Interviewer: What is the starting design, and how does it sit on its target?

Designer: It is a nanobody against a transglutaminase superfamily protein from Archangiaceae, possibly a single domain of it.

The target sequence is: MRTSLFPLLALPGFPLSEHEPLAQGFLALGLRSFEDAARYVWELPHGRNSDRADFRLVLPEGRGTCSTKHALLAALARAHGQPVHLTLGIYEMHERNTPGVGAVLEREGLSGIPEAHCYLVVHQRRVDLTRKEPPGGSIAALAVFFTEERIEPEDIGAPKEEKHRAFIRTWAARRKLDPERIWRVREACIAALGESR

The starting nanobody is: QVQLQESGGGLVQAGGSLRLSCAASGSSLRRAILGWYRQAPGKQRELVAAIANEDFPIYANSVKGRFTISRDNAANTVYLQMNSLKPEDTAVYYCNVNRRVGGVKRARYWGQGTQVTVSS

Computed backbone of the complex, before any changes:
């Protein structure tokens, strides 16, 4: 599957309905099309929402993650009958695709670890609106994915985390590694990225 | 620009009610996302309720069914009706207005906060 180099051009164009609950925040801001909504969300600061599973918080909190930004847009498109799907990809996270994690991985003797990323899929193309100007480039463009699975916007909380942990358990077992140790390394990598952001 | 003043906080016993008000001056509350947030000591500020259209408010799960956000555009005021208050609702409550200023630029305005203390 290819990743779009021009993510906004890969999205369908349609007007937002005044009758859709998820459209109300966008319409209140004067954003009347899906294209304008997606651009606005893409340019919001990256940051965790106060409830990491509640994509409705993206607009009022003025920030989001790959999970909440893409869940919001996929849910908005779904409410309009548009084929914009939320996808969970598990990829090998390492310094080249994720600048800032290399020191943690090297200290642990690891070349990379399984990490989860959410993005949109439209007509079999990946669309990654996580950050307007991501350090090192878009994860969807740089990653080599072990798996890619369509999920529903409501699944970005505990269901997504369980899929990630389940993959790590299998991945670690095949390498005779402790999956709890790999999860702790993953947490250290995320912490290192927060300090560099 | 927009100035926000919260009022209606205070001390109340568990099970009681309070109504918070947030009066805006300097601009209309139309074409904005309005919100109430709270921050307890040692915790991050969190969304309590938000409204863009009166028919479709958003509530944090911890307050759903107990709190009601509303707006009065003629009075340029947003309200938070808080019923069945619990000690865990103790926090400073902040009014917030989110507006878009051309293209993708945002303007976010905060009030000074009003203390709500719920005793057991």
């Amino acid at each position: 599957m290819r990743t779009s180099l021009f993510p906004l051009l890969a999205l369908p164009g349609f007007p937002l309905s005044e009758h859709e609950p998820l459209a109300q925040g966008f319409l209140a801001l004067g954003l009347r099309s899906f294209e304008d909504a997606a651009r606005y969300v893409w340019e919001l600061p990256h940051g965790r929402n106060s409830d990491r599973a509640d994509f409705r918080l993206v607009l009022p909190e003025g920030r989001g993650t790959c999970s909440t930004k893409h869940a919001l847009l996929a849910a908005l498109a779904r409410a309009h009958g548009q084929p914009v799907h939320l996808t969970l990809g598990i990829y090998e996270m390492h310094e080249r695709n994720t600048p800032g994690v290399g020191a943690v991985l090297e200290r642990e003797g690891l070349s990379g670890i399984p990490e989860a990323h959410c993005y949109l899929v439209v007509h079999q193309r990946r669309v990654d609106l996580t950050r307007k100007e991501p350090p090192g480039g878009s994860i969807a463009a740089l990653a080599v994915f072990f798996t890619e699975e369509r999920i529903e916007p409501e699944d970005i909380g505990a269901p997504k985390e369980e899929k990630h942990r389940a993959f790590i358990r299998t991945w670690a077992a095949r390498r005779k590694l402790d999956p709890e140790r790999i999860w702790r390394v993953r947490e250290a990598c995320i912490a290192a990225l927060g300090e560099s952001r | 620009q927009v100035q926000l003043q919260e009022s209606g906080g205070g001390l109340v016993q568990a099970g009681g009610s309070l109504r918070l008000s947030c009066a805006a001056s300097g601009s209309s509350l139309r074409r904005a996302i309005l919100g109430w947030y709270r921050q307890a000591p040692g915790k991050q500020r969190e969304l309590v309720a938000a409204i863009a259209n009166e028919d479709f408010p958003i509530y944090a799960n911890s307050v759903k069914g107990r709190f009601t956000i509303s707006r009065d555009n003629a009075a340029n005021t947003v309200y938070l009706q808080m019923n069945s208050l619990k000690p865990e609702d103790t926090a400073v409550y902040y009014c917030n207005v989110n507006r878009r200023v051309g293209g993708v630029k945002r303007a976010r305005y905060w009030g000074q906060g009003t203390q709500v203390t719920v005793s057991s």

All structures and effects here are computed, with predicted interfaces standing in for measurements. Numbering runs sequentially along each chain, without an antibody scheme.

The nanobody covers a largely helical patch. In CDR1, I33 lies against target G25, L29, L59 and P60. CDR2 meets target P21, Q24 and R56, while CDR3 reaches across target L29, L31, Y40 and L44. Binder Y37, N98 and R108 all hydrogen-bond to the backbone of target P60.

Interviewer: What does Y59L do in CDR2?

Designer: Predicted binding is improved, and this becomes the running best. Tyrosine and leucine both make the same hydrogen bond to target R56 through their own backbone, so the contacts don't explain the gain.

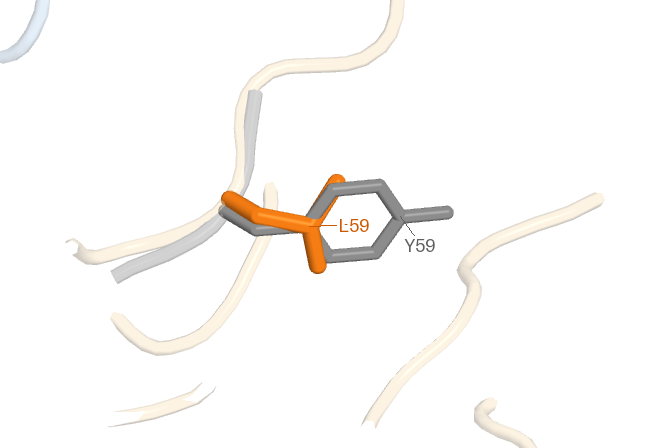
Y59L is shown with the old side chain gray and the new one orange; target residues, blue in these close-ups, are too distant to appear here. In every panel, a dashed line is a polar contact in that particular model; only those that persist from model to model count as bonds in the text.

Interviewer: How about A32V/F56Y/R108Y, one swap in each CDR?

Designer: That is a large predicted loss. Valine, like alanine, only grazes target A28. Binder Y56 keeps the phenylalanine's contact with target P21 but loses Q24. Y108 gives up the arginine's hydrogen bond to the target P60 backbone, and binder I33 also loses touch with P60. Weaker anchoring there may matter, but the swaps can't be separated.

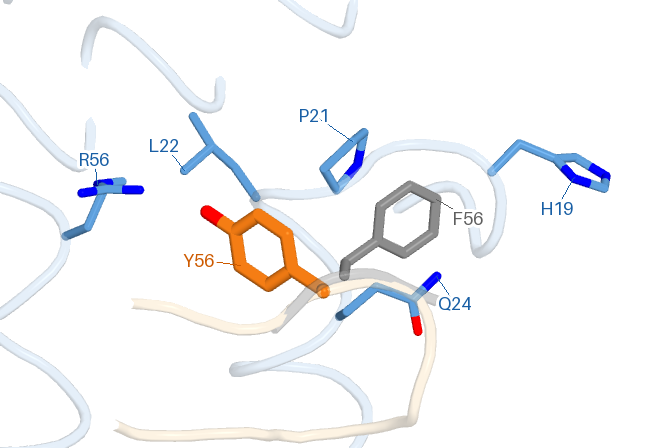
F56Y is shown with target H19, P21, L22, Q24 and R56.

Interviewer: And N98F in CDR3?

Designer: Predicted binding is weaker. The asparagine hydrogen-bonds to the backbone of target P60, whereas phenylalanine cannot and rests against target L29 instead. Binder V104 also loses target R39. The bulky ring seems a poor trade for a small polar group here.

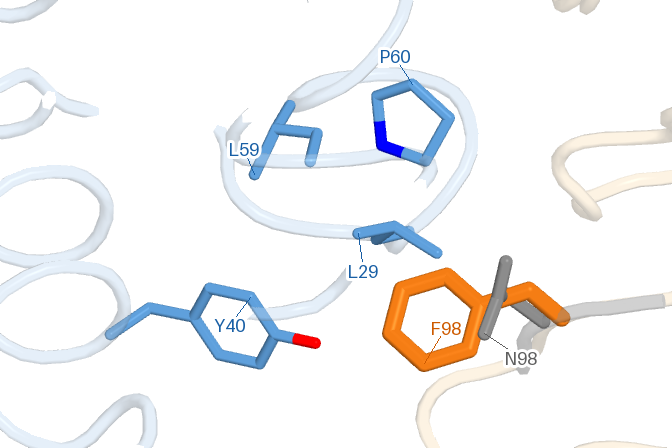
N98F is shown with target L29, Y40, L59 and P60.

Interviewer: What happens with A32S in CDR1?

Designer: Predicted binding is essentially unchanged, so alanine stays. Both residues just brush target A28, and the added hydroxyl finds no partner on the target.

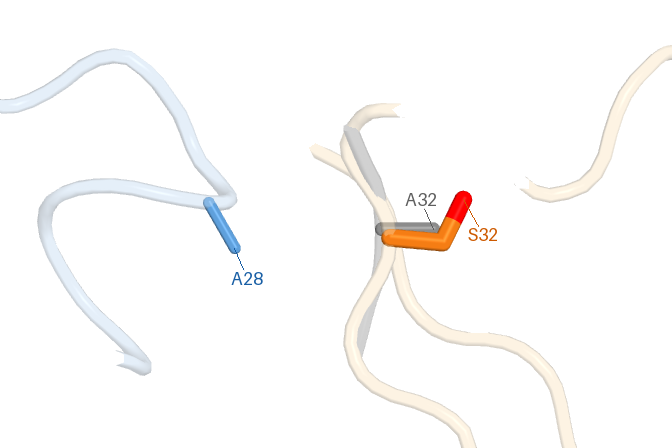
A32S is shown beside target A28.

Interviewer: How does R31N/F56I/V104I fare?

Designer: It is strongly disfavored by the calculation. N31 removes a positive charge near target R32, which ought to ease repulsion. But binder I56 keeps only target P21, losing Q24, and I104 keeps target R39 and E43 while losing Y40. Binder L59's backbone bond to target R56 goes too. The lost contacts plausibly outweigh any electrostatic relief.

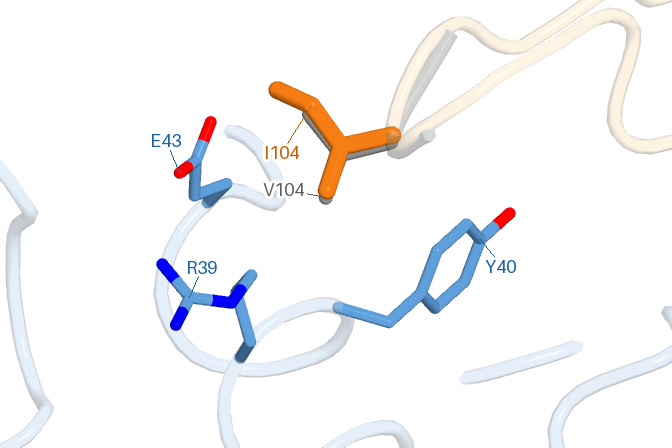
V104I is shown with target R39, Y40 and E43.

Interviewer: What about N53S/I58V/R108E?

Designer: It is predicted to diminish binding. S53 preserves the hydrogen bond to target Q24 and adds P21, while V58 touches target L57 as well as R56. However, E108 has no stable contact, whereas arginine bonded to the target P60 backbone. Glutamate can't donate that bond and may be repelled by target E61. Binder I33, L47 and A52 each lose a contact too, so the cause remains uncertain.

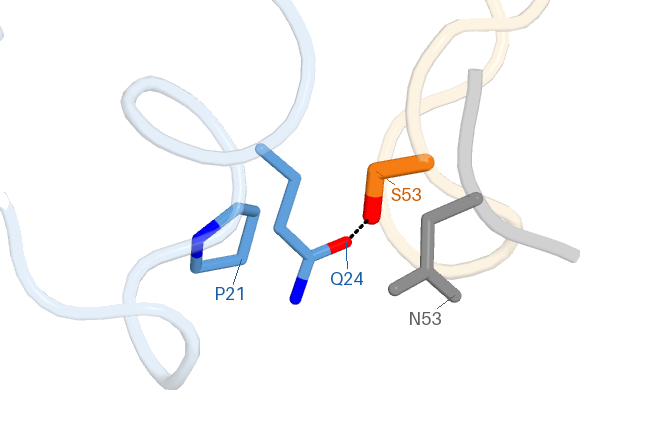
N53S is shown with target P21 and Q24.

Interviewer: Where does A52M/I58P/V104I come out?

Designer: Predicted binding is much weaker. Alanine 52 touches target Q24, while the longer methionine reaches target G25, L59 and P60. P58 still meets target R56, and I104 again lacks target Y40. Meanwhile, binder framework residue L47 loses target L57, P60 and E61. Methionine might crowd the interface, or proline might distort the CDR2 strand.

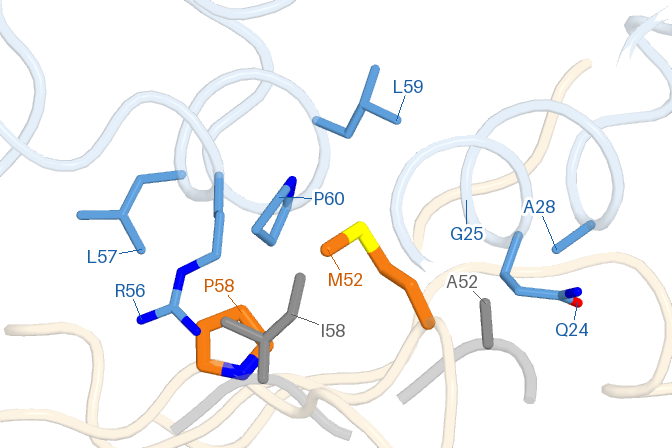
A52M and I58P are shown with target residues including Q24, G25, R56, L59 and P60.

Interviewer: What does F56A do by itself?

Designer: Predicted binding is reduced. Alanine still touches target P21 but no longer Q24. Binder L47 loses target L57, and binder L59 loses its backbone bond to target R56. I infer that the ring helps seat this side of the nanobody, beyond making its own contacts.

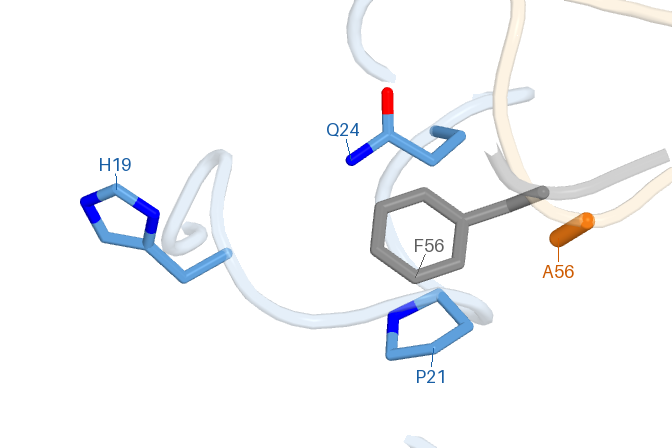
F56A is shown with target H19, P21 and Q24.

Interviewer: And R31G/A32N/L59M?

Designer: The calculation disfavors it. G31 removes the like-charge pairing with target R32, both G31 and N32 only skim target A28, and M59 keeps the backbone bond to target R56. These contacts offer no clear reason for the loss.

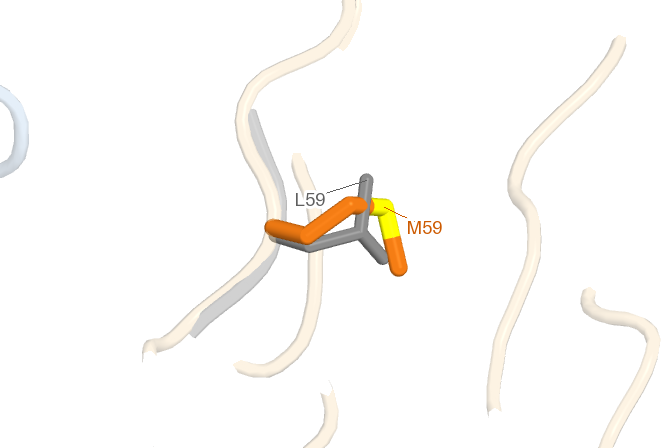
L59M is shown, with no target residue near enough to draw.

Interviewer: What comes of P57I/R100L/V104F?

Designer: A predicted gain, and all three swaps enter the running best. Binder P57 has no stable contact, but I57 makes a backbone hydrogen bond to target R56. Unlike proline, isoleucine has a backbone NH to offer. L100 gives up arginine's bonds to the backbone of target L29 and G30, yet keeps the packing against L29, L31 and Y40, a hydrophobic patch that should suit leucine. F104 lies against target L31 and D36, where valine touched R39, Y40 and E43.

The surroundings adjust too. Binder A32 gains a backbone bond with target A28, binder D55 meets target P21, and binder F56 reaches target L22, although binder L47 and A52 lose contacts. The credit belongs to the set.

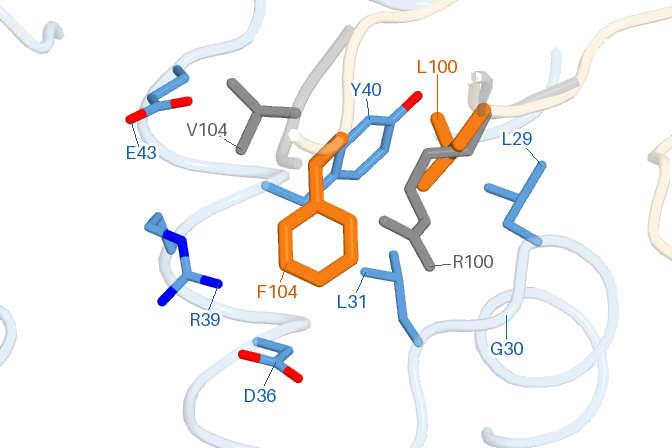
R100L and V104F are shown with target residues including L29, L31, D36 and Y40.

Interviewer: What does A32S do in this new setting?

Designer: Again, predicted binding hardly moves, and alanine stays. Binder F56 picks up target Q24, and the bond to target A28 persists. That bond runs backbone to backbone, which probably explains why either small side chain serves.

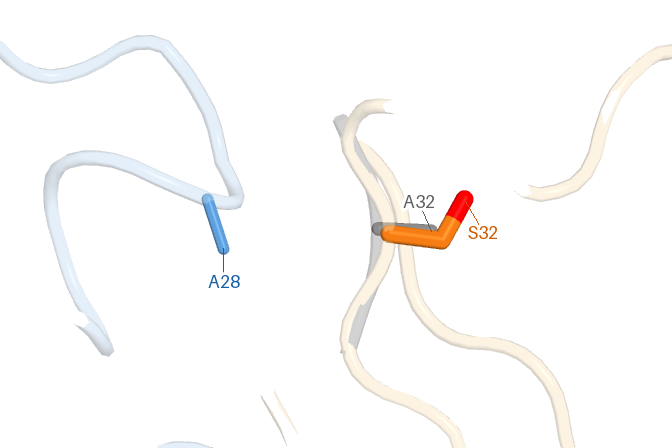
A32S is shown next to target A28.

Interviewer: How about N53H in CDR2?

Designer: The calculation rates it about level, so it isn't kept. Histidine loses asparagine's hydrogen bond to target Q24 but lies against Q24 and A28. The backbones of binder D55 and F56 now bond to Q24, while binder I33 loses target G25. These changes appear to cancel.

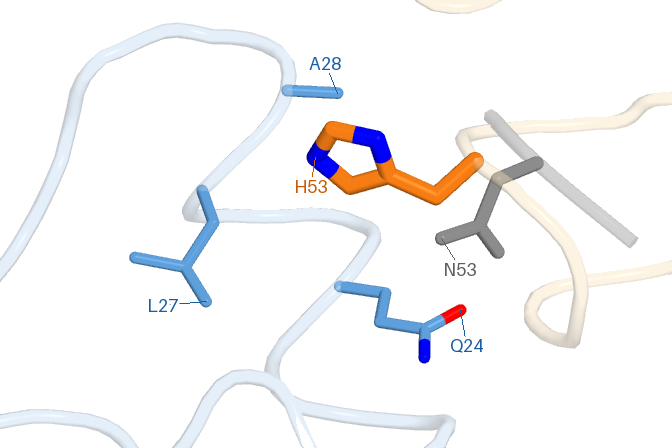
N53H is shown with target Q24, L27 and A28.

Interviewer: What is the result for R31W/I33D/F104V?

Designer: A large predicted loss, with no reliable placement of the nanobody, so I can't describe new contacts. In the running best, R31 grazes target A28, L29 and G30, F104 touches target L31 and D36, and I33 nestles among target G25, L29, L59 and P60. Burying aspartate in that nonpolar site is the likeliest problem, though it isn't tested alone.

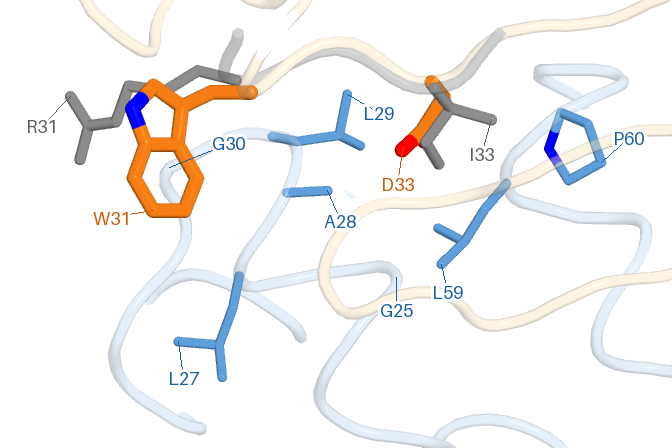
I33D and R31W are laid onto the earlier design's pose, with target residues including G25, A28, L29, L59 and P60.

Interviewer: And N53L/N98I/R106H?

Designer: Predicted binding is about the same, and the running best stands. L53 trades the hydrogen bond to target Q24 for packing on Q24 and A28, while binder E54 and D55 take up bonding to Q24. I98 touches target P60 without bonding to it. H106 lies against target Y40, whereas arginine now bonds to the P60 backbone and touches G62. New contacts may offset the lost bonds, so none of these three original side chains looks indispensable.

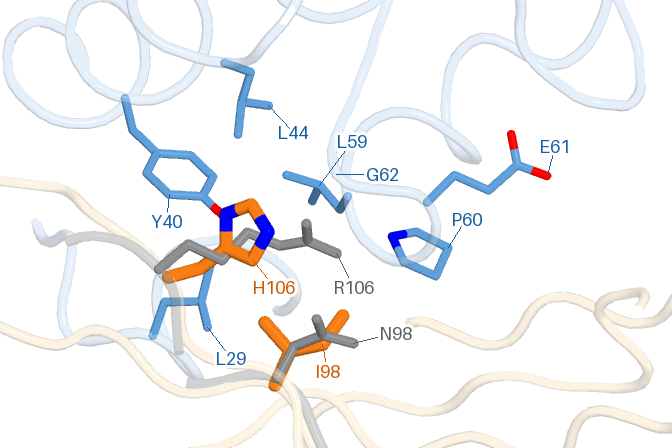
R106H and N98I are shown with target residues including Y40, P60 and G62.

Interviewer: What about F56P/I57V/R106K?

Designer: Predicted binding drops sharply. In the running best, binder F56 fits among target L22, G25, R56 and L59, but proline holds none of those contacts. V57 loses the backbone bond to target R56, and K106 leaves target P60 and G62 for Y40 and L44. Since the previous variant tolerates losing R106, I suspect the CDR2 swaps more.

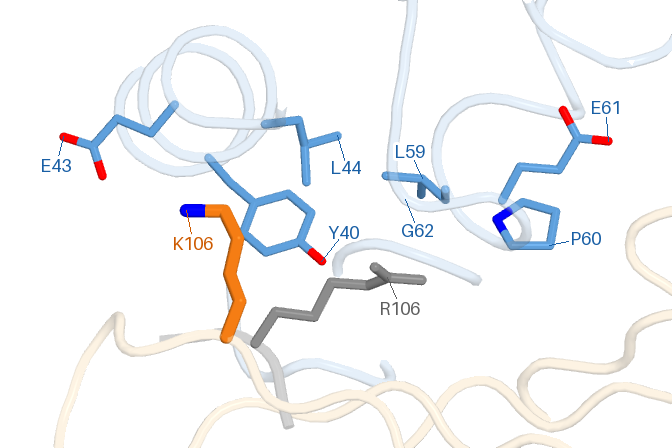
R106K is shown with target residues including Y40, L44, P60 and G62.

Interviewer: How does F56Y do alone?

Designer: Predicted binding is reduced. Tyrosine keeps target L22 and G25, adds Q24, and hydrogen-bonds to the target R56 backbone. But it loses phenylalanine's packing on target R56 and L59, and binder R106 loses its bond to target P60. Accommodating the hydroxyl may shift the ring out of its nonpolar seat, costing more than the new bond returns.

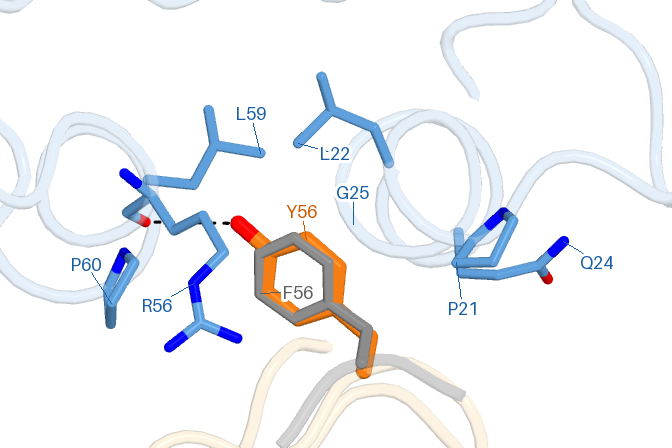
F56Y is shown with target residues including L22, Q24, G25, R56 and L59.

Interviewer: And F104V alone?

Designer: There is no real change in predicted binding, so phenylalanine stays. Valine loses target L31 and D36 and has no lasting contact, while binder R106 moves from target P60 and G62 to Y40 and L44. The ring thus seems dispensable. That points to P57I or R100L for the earlier predicted gain, and to the CDR1 swaps for the failure of R31W/I33D/F104V to find a pose.

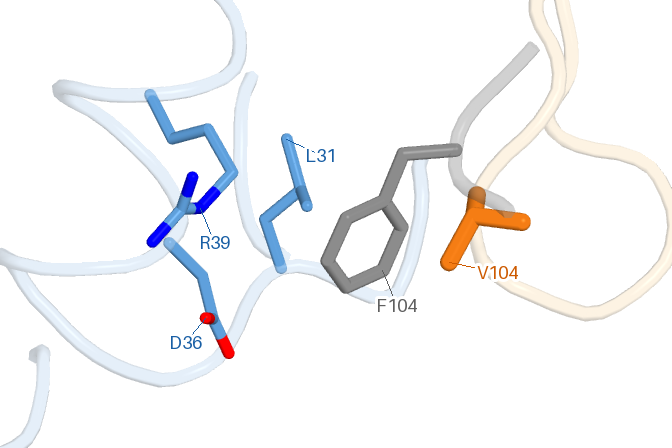
F104V is shown with target L31, D36 and R39.

Interviewer: Which design is best overall?

Designer: The one carrying P57I/Y59L/R100L/V104F. Its predicted binding is stronger than the starting design's, and its interface is modelled with confidence.

Its sequence is: QVQLQESGGGLVQAGGSLRLSCAASGSSLRRAILGWYRQAPGKQRELVAAIANEDFIILANSVKGRFTISRDNAANTVYLQMNSLKPEDTAVYYCNVNRLVGGFKRARYWGQGTQVTVSS

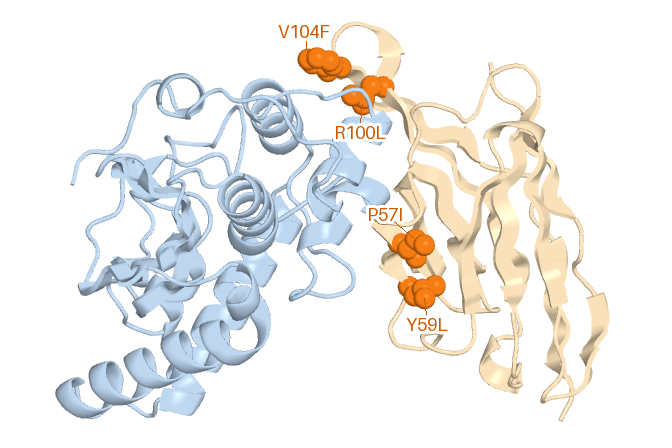
The final complex is shown with the target pale blue, the binder pale orange, and side chains that differ from the start as orange spheres.

Interviewer: What does this target want from a binder?

Designer: The predictions favor nonpolar side chains against target L22, G25, L29, L59 and P60. The clearest case is phenylalanine at binder position 56, where both alanine and tyrosine reduce predicted binding. Isoleucine at 33 appears to anchor the same surface. Leucine is favored over tyrosine at binder 59, for unclear reasons. Isoleucine at 57, bonding through its backbone to target R56, and leucine at 100, covering target L29, L31 and Y40, are favored as part of a set.

Around that core, the best design supplies hydrogen bonds to the target P60 backbone from Y37, N98 and R106, and to target Q24 from N53, though some are replaceable. Binder position 32 accepts alanine or serine, 53 accepts histidine, and 104 accepts valine.

The predictions argue against replacing F56 or putting phenylalanine at 98. More tentatively, because these come from combined swaps, they discourage a negative charge at 33 and proline at binder positions 56 to 58.